Researcher: The target is GreA from Chloroflexota, a bacterial transcription elongation factor.

Its sequence is: MEAVTLTSEGYQELKAELSALQGERPGIADDIRKAAADKDFHENAPLDAAKDHQGMVEARIRQLETILKSAVVTTKKGDSAKVILGSTVTLQDLSSNEELRYTLVNPSEASPSKGKLSIDSPTGKALLSRRQGETIAVAAPAGTLHYRIARIDN

The starting design, a 66-residue minibinder, is: SAAEAEAKAGQIVEPAFLRIEVARRAGNRRELRRLIREYRELVREYKDSPEFMRVAREYFPNLPYP

Where does it sit?

Modeller: Its first helix lies across target strands bearing Leu100, Tyr102 and Leu145, and reaches a target helix at Pro122 and Thr123. Its third helix and the following loop meet the target loop containing Pro112 and Ser113. Every structure, and every gain, loss or lack of change, is a computational estimate rather than a measurement.

Researcher: Take the best design so far as the baseline. What do the binder mutations Gly10Asn and Arg19Val do?

Modeller: Predicted affinity is lower, so the starting design stays. In helix 1, Asn10 only grazes target Pro122, as glycine does, and Val19 keeps the contact with target Leu145. Binder Leu18 gains contacts, but Gln11 loses target Pro122 and Phe17 loses target Ser113. Those losses may matter, though neither mutation can be singled out.

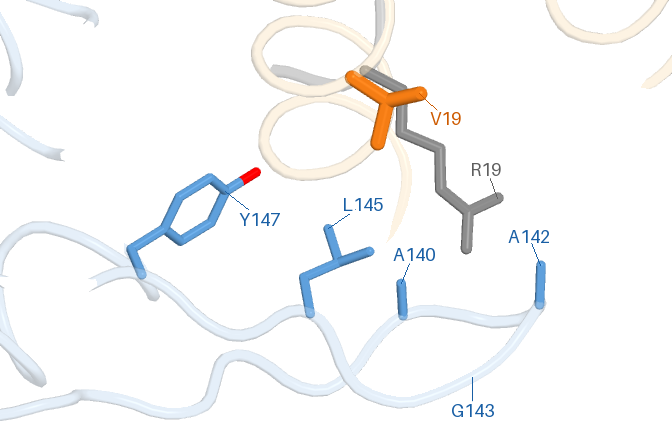
Arg19Val is shown with the old side chain in gray, the new one in orange, and target residues, including Leu145 and Tyr147, in blue. Throughout, dashed lines are the polar contacts of just the one model drawn; some don't hold up in repeat predictions, and the text doesn't count them.

Researcher: What about Gln11Arg with Val22Leu?

Modeller: This variant comes out ahead in the prediction and becomes the baseline. Like valine, Leu22 rests against target Asp93, Glu98 and Leu100, and its extra carbon may fill that space better. Arg11 trades packing on target Pro122 for glancing contacts with Pro122, Ala140 and Pro141, while binder Arg19 gains a hydrogen bond to the backbone of target Gly143. Either mutation could be responsible.

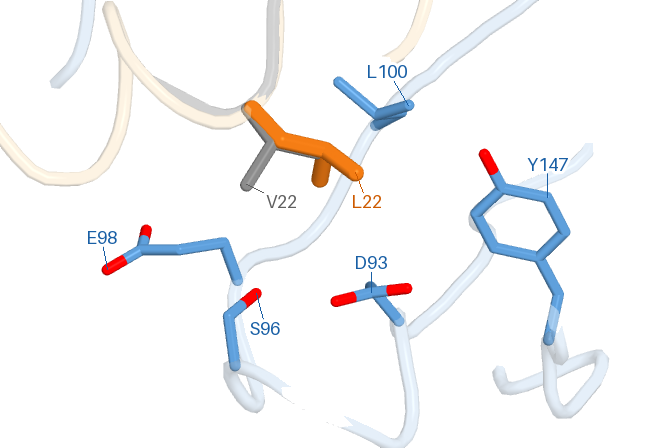
Val22Leu is shown near target Asp93, Glu98 and Leu100, with the old binder laid onto the new pose.

Researcher: And Gly10Glu with Glu41Arg?

Modeller: Predicted binding is stronger, and both are carried forward. Where glycine hardly reaches target Pro122, Glu10 packs against it and Ser121. Glutamate also favors a helix more than glycine does, which may help. Position 41, in helix 2, has no lasting target contact before or after, so any contribution from it is presumably indirect.

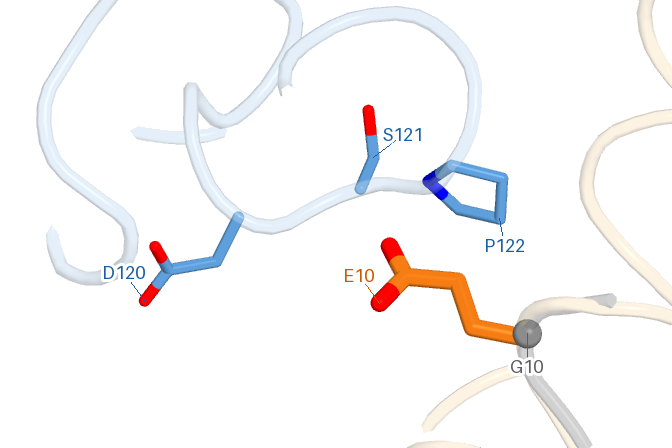
Gly10Glu is shown beside target Asp120, Ser121 and Pro122.

Researcher: How do Val13Leu and Leu22Gln fare?

Modeller: They make a far poorer predicted binder and are dropped. No reliable pose emerges, so the new contacts are unknown. In the baseline, Val13 has no steady partner on the target, whereas Leu22 lies against target Leu100 and its neighbors. A polar amide may suit that spot badly, although an effect of Leu13 cannot be excluded.

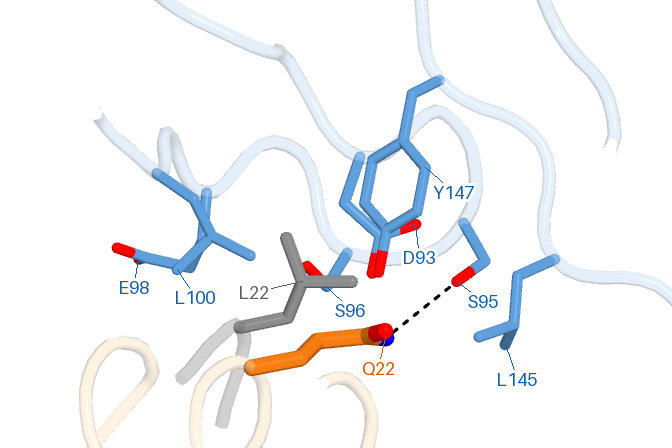
Leu22Gln is shown with target Asp93, Glu98, Leu100 and nearby residues.

Researcher: What happens with Glu21Phe and Arg33Phe?

Modeller: Predicted affinity is much lower, and the baseline stands. Beforehand, Glu21 skims target Leu100 and Tyr102, and Arg33 in helix 2 forms a salt bridge with target Asp31. The variant cannot be placed with confidence. Phenylalanine cannot make that bridge, and either new ring might be hard to accommodate.

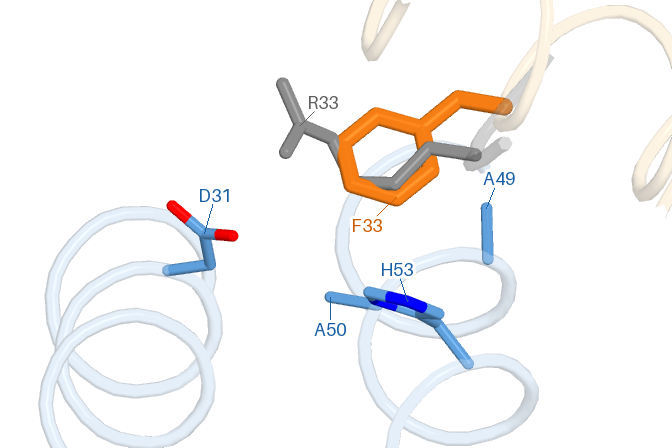
Arg33Phe is shown near target Asp31 and His53.

Researcher: What does Ile36Val do alone?

Modeller: Predicted binding is about the same, so isoleucine stays. Shortening this helix 2 side chain removes its contact with target His53, and binder Arg25 stops packing against target Glu99. Neither contact seems to contribute much.

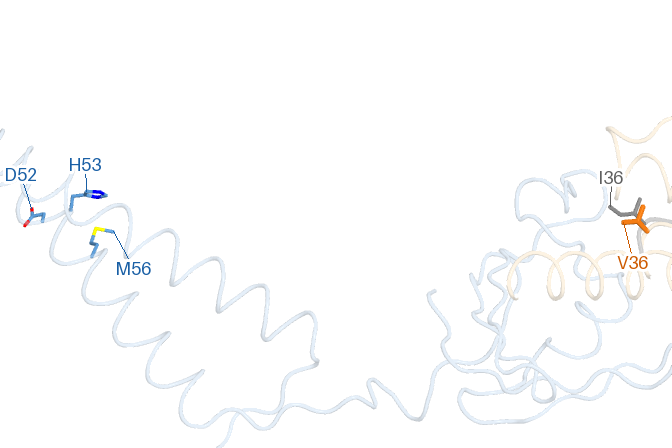
Ile36Val is shown beside target Asp52, His53 and Met56.

Researcher: And Glu10Asp together with Pro61Ala?

Modeller: The pair comes out behind in the prediction and is not kept. The shorter Asp10 still meets target Pro122 but misses Ser121, and Ala61 gives up the binder loop's contact with target Ser113. Binder Glu58 also leaves target Pro112, and Arg19 loses a hydrogen bond to the backbone of target Ala142. Charge is unchanged, so shorter reach or a looser loop could explain it.

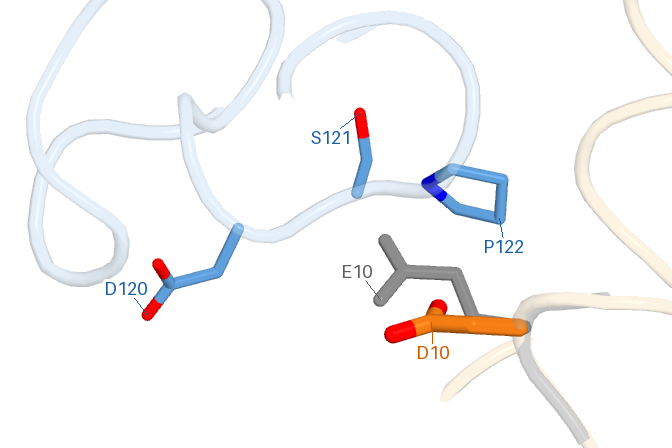
Glu10Asp is shown next to target Asp120, Ser121 and Pro122.

Researcher: What comes of Leu22Arg and Tyr59Phe?

Modeller: Predicted binding is far weaker, and neither is adopted. There is no dependable pose to inspect. Tyr59 in helix 3, which lies on target Pro112, loses only its hydroxyl, so I suspect position 22 more. Target Asp93 and Glu98 are acidic, yet the space beside Leu100 may prefer a compact hydrocarbon, which would also fit the glutamine variant.

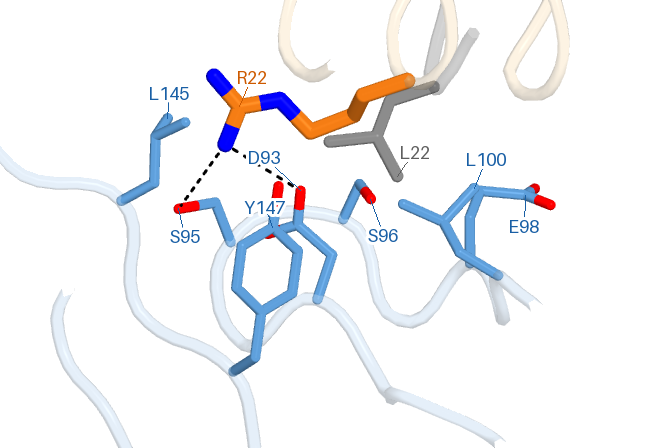
Leu22Arg is shown among target residues including Asp93, Glu98 and Leu100.

Researcher: How does Pro15Tyr compare?

Modeller: It is a better predicted binder and becomes the baseline. Proline packs only against target Ala140, while tyrosine also covers Ala142, Gly143 and Leu145. Binder Arg11, Ile12 and Leu18 gain packing on target Ala140, Pro141 and Leu145, respectively, although Glu10 loses target Ser121 and Arg19 loses target Ala142. The broad ring probably suits this patch of mostly small, nonpolar residues, and removing proline may also steady helix 1.

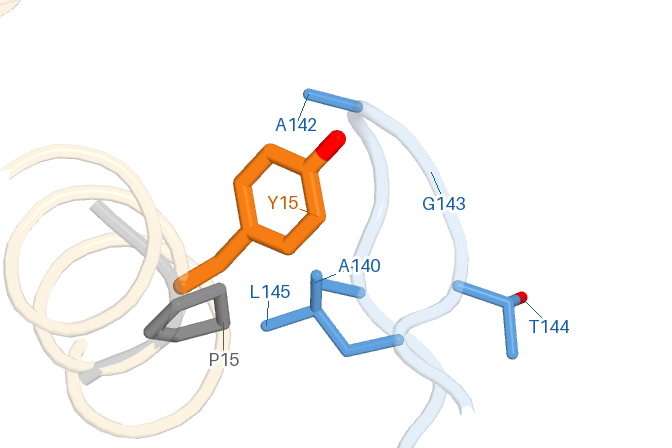
Pro15Tyr is shown with target Ala140, Ala142, Gly143 and Leu145.

Researcher: What about Tyr59Arg?

Modeller: It comes out far behind in the prediction, so tyrosine remains. The binder takes a different pose, with Arg59 forming a salt bridge to target Glu43 in place of the ring's contact with Pro112. Aromatic rings pack well against proline, and that pairing may help hold the baseline's orientation.

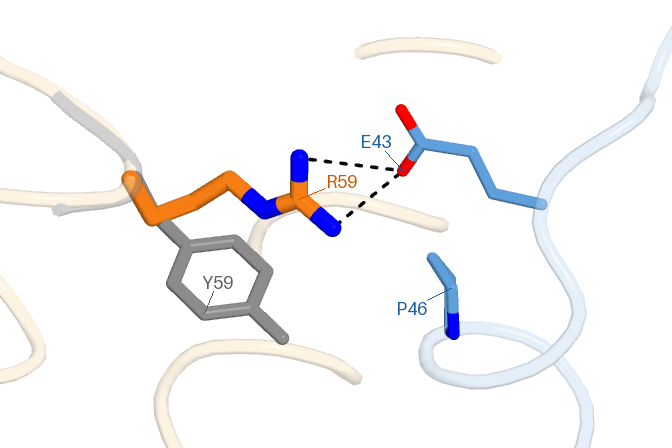
Tyr59Arg is shown near target Glu43 and Pro46, with the old binder laid onto the new pose.

Researcher: And Glu14Gln with Glu58Tyr?

Modeller: Predicted affinity is much lower, and both are discarded. In the baseline, Glu14 hydrogen-bonds to target Ser121 and Thr123, including the Thr123 backbone, while Glu58 leans on target Pro112. The variant has no trustworthy pose. A carboxylate accepts hydrogen bonds through both oxygens, so glutamine may be an inadequate substitute, but the bulky Tyr58 could also interfere.

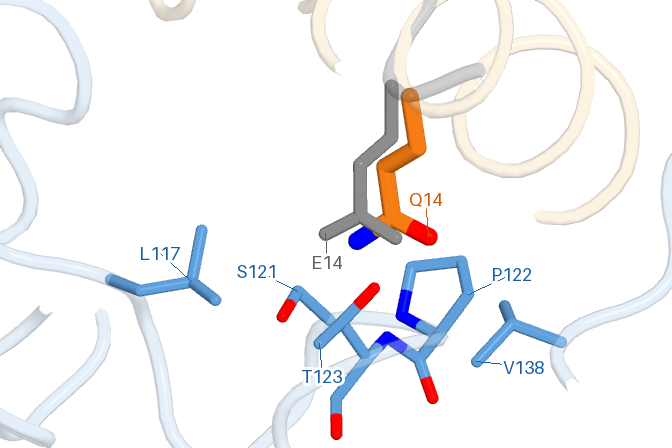
Glu14Gln is shown near target Ser121, Pro122 and Thr123, with the variant laid onto the earlier pose.

Researcher: How do Glu21Val and Arg25His turn out?

Modeller: This is a much poorer predicted binder, leaving the baseline in place. Arg25 packs against target Glu98 and hydrogen-bonds to the Glu99 backbone, and Glu21 brushes target Leu100 and Tyr102. Neither replacement keeps a steady contact. The pose shifts, and binder Leu22 loses target Glu98. Histidine may lack the reach for that backbone bond, though valine could also unsettle the helix.

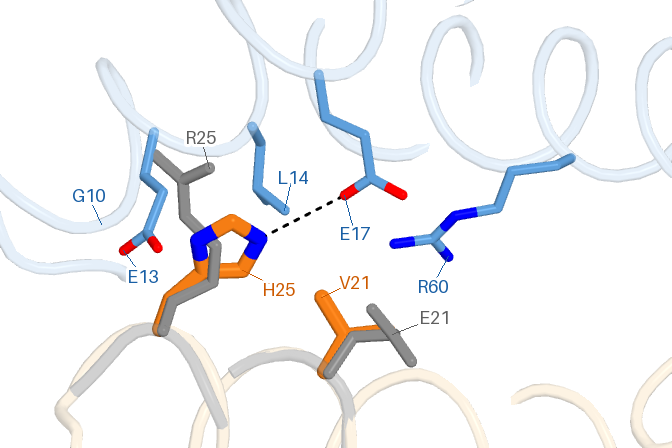
Arg25His and Glu21Val are shown with target Glu13, Leu14, Glu17 and Arg60, with the old binder laid onto the new pose.

Researcher: What do Leu18Met and Tyr59Phe give?

Modeller: Predicted affinity is essentially unchanged, so the baseline holds. Met18 retains leucine's contacts with target Tyr102 and Leu145 and adds Leu117 and Thr123. Phe59 stays on target Pro112 and also reaches Leu117. The extra contacts bring no clear benefit. The hydroxyl at 59 appears dispensable, which points further to Leu22Arg as the trouble in the earlier pair.

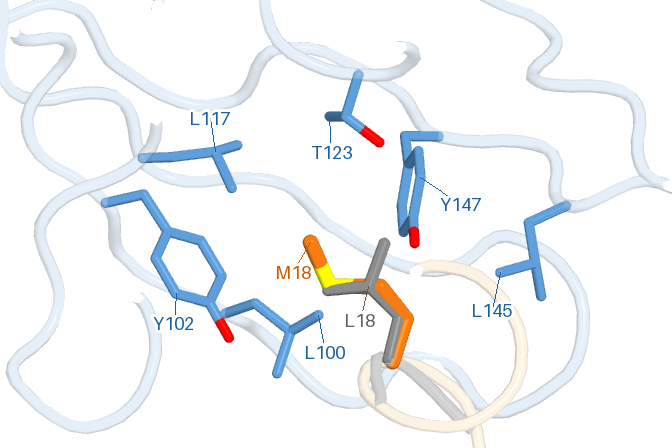
Leu18Met is shown among target Tyr102, Leu117, Thr123 and Leu145.

Researcher: What about Glu10Arg plus Glu14Lys?

Modeller: Far weaker binding is predicted, so both glutamates stay. In the baseline both touch target Pro122, but the variant has no convincing placement. Lysine cannot accept the hydrogen bonds that Glu14 takes from target Ser121 and Thr123. That fits the Glu14Gln result, although neither variant isolates position 14.

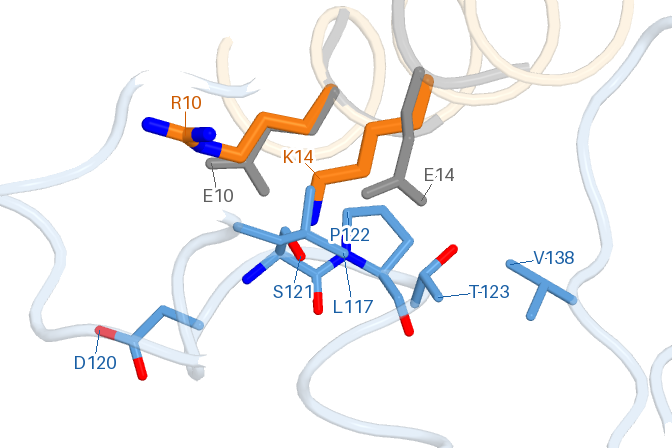
Glu14Lys and Glu10Arg are shown near target Asp120, Ser121, Pro122 and Thr123, with the variant laid onto the earlier pose.

Researcher: And Glu10Met by itself?

Modeller: It comes out about level in the prediction and is not taken up. Methionine keeps the contact with target Pro122 and adds Ser121. Negative charge therefore seems unnecessary at position 10, where glutamate may serve mainly through packing or helix support.

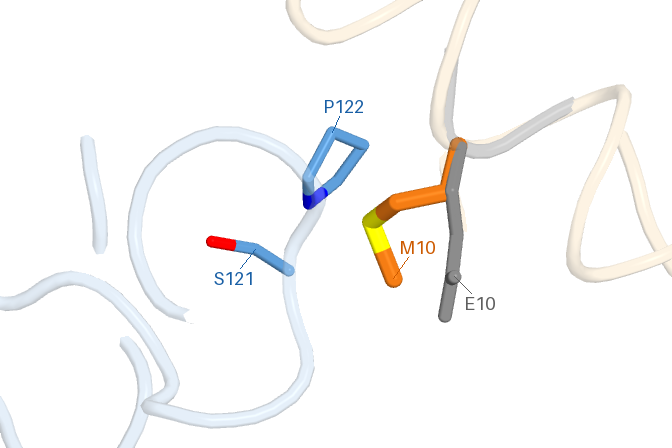
Glu10Met is shown beside target Ser121 and Pro122, with the old binder laid onto the new pose.

Researcher: How does Tyr15Arg with Phe17Tyr do?

Modeller: Predicted affinity is far lower, and the baseline is retained. With no reliable pose, only the old contacts offer clues. Arginine may cover the patch around target Ala140 and Leu145 poorly. Phe17 nestles against target Tyr102, Pro112 and Ser113, where an added hydroxyl might be crowded. The two effects cannot be separated.

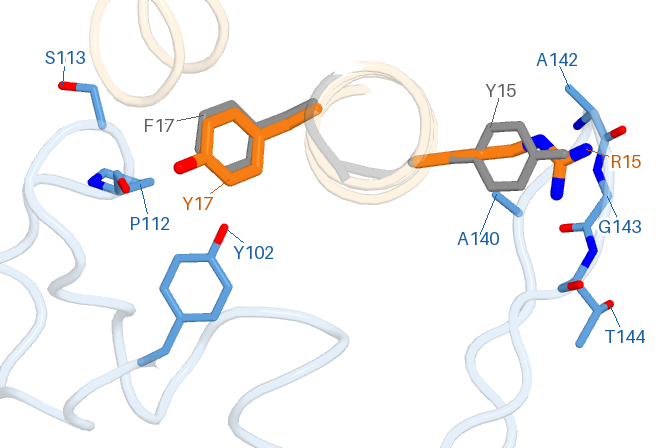
Tyr15Arg and Phe17Tyr are shown near target Tyr102, Pro112, Ala140 and Ala142, with the variant laid onto the earlier pose.

Researcher: What does Arg25Gln change?

Modeller: Predicted binding is much the same, and arginine stays. Glutamine preserves both the packing against target Glu98 and the hydrogen bond to the Glu99 backbone. Despite the acidic surroundings, reaching that backbone seems to matter more than positive charge.

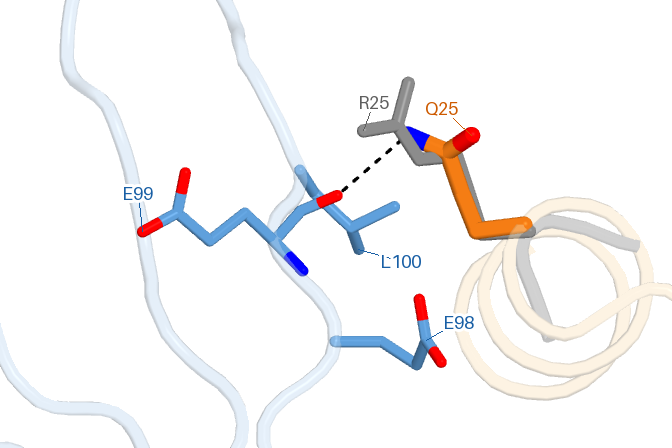
Arg25Gln is shown beside target Glu98, Glu99 and Leu100.

Researcher: Which design is best overall?

Modeller: The one carrying Gly10Glu, Gln11Arg, Pro15Tyr, Val22Leu and Glu41Arg. It is a far better predicted binder than the start, with a confidently modelled interface.

Its sequence is: SAAEAEAKAERIVEYAFLRIELARRAGNRRELRRLIREYRRLVREYKDSPEFMRVAREYFPNLPYP

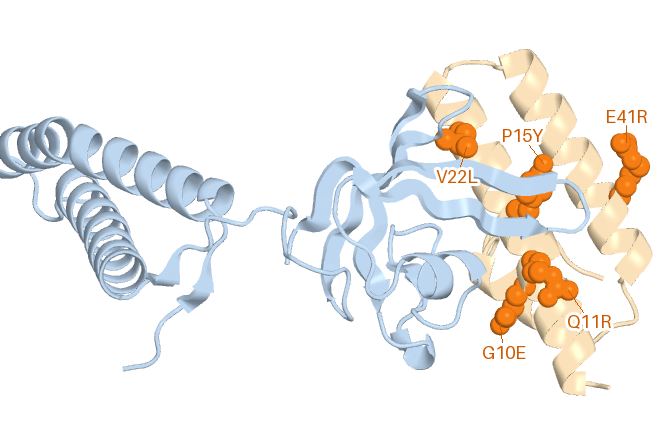
The whole final complex is shown with the target in pale blue, the binder in pale orange, and side chains that differ from the start as orange spheres.

Researcher: What does this target want from a binder?

Modeller: The predictions favor an interface carried by helix 1. The clearest evidence is for tyrosine at 15, covering the target patch from Ala140 to Leu145. Paired mutations suggest keeping Glu14 to accept hydrogen bonds from target Ser121 and Thr123, Phe17 against target Tyr102 and Pro112, and Leu22 beside target Leu100. In helix 3, they favor an aromatic ring at 59 on target Pro112.

There is room for glutamate or methionine at binder position 10, leucine or methionine at 18, and arginine or glutamine at 25. The predictions argue against arginine at 59 and, less directly, against polar residues at 22, histidine at 25, losing the carboxylate at 14, or placing phenylalanine at both 21 and 33.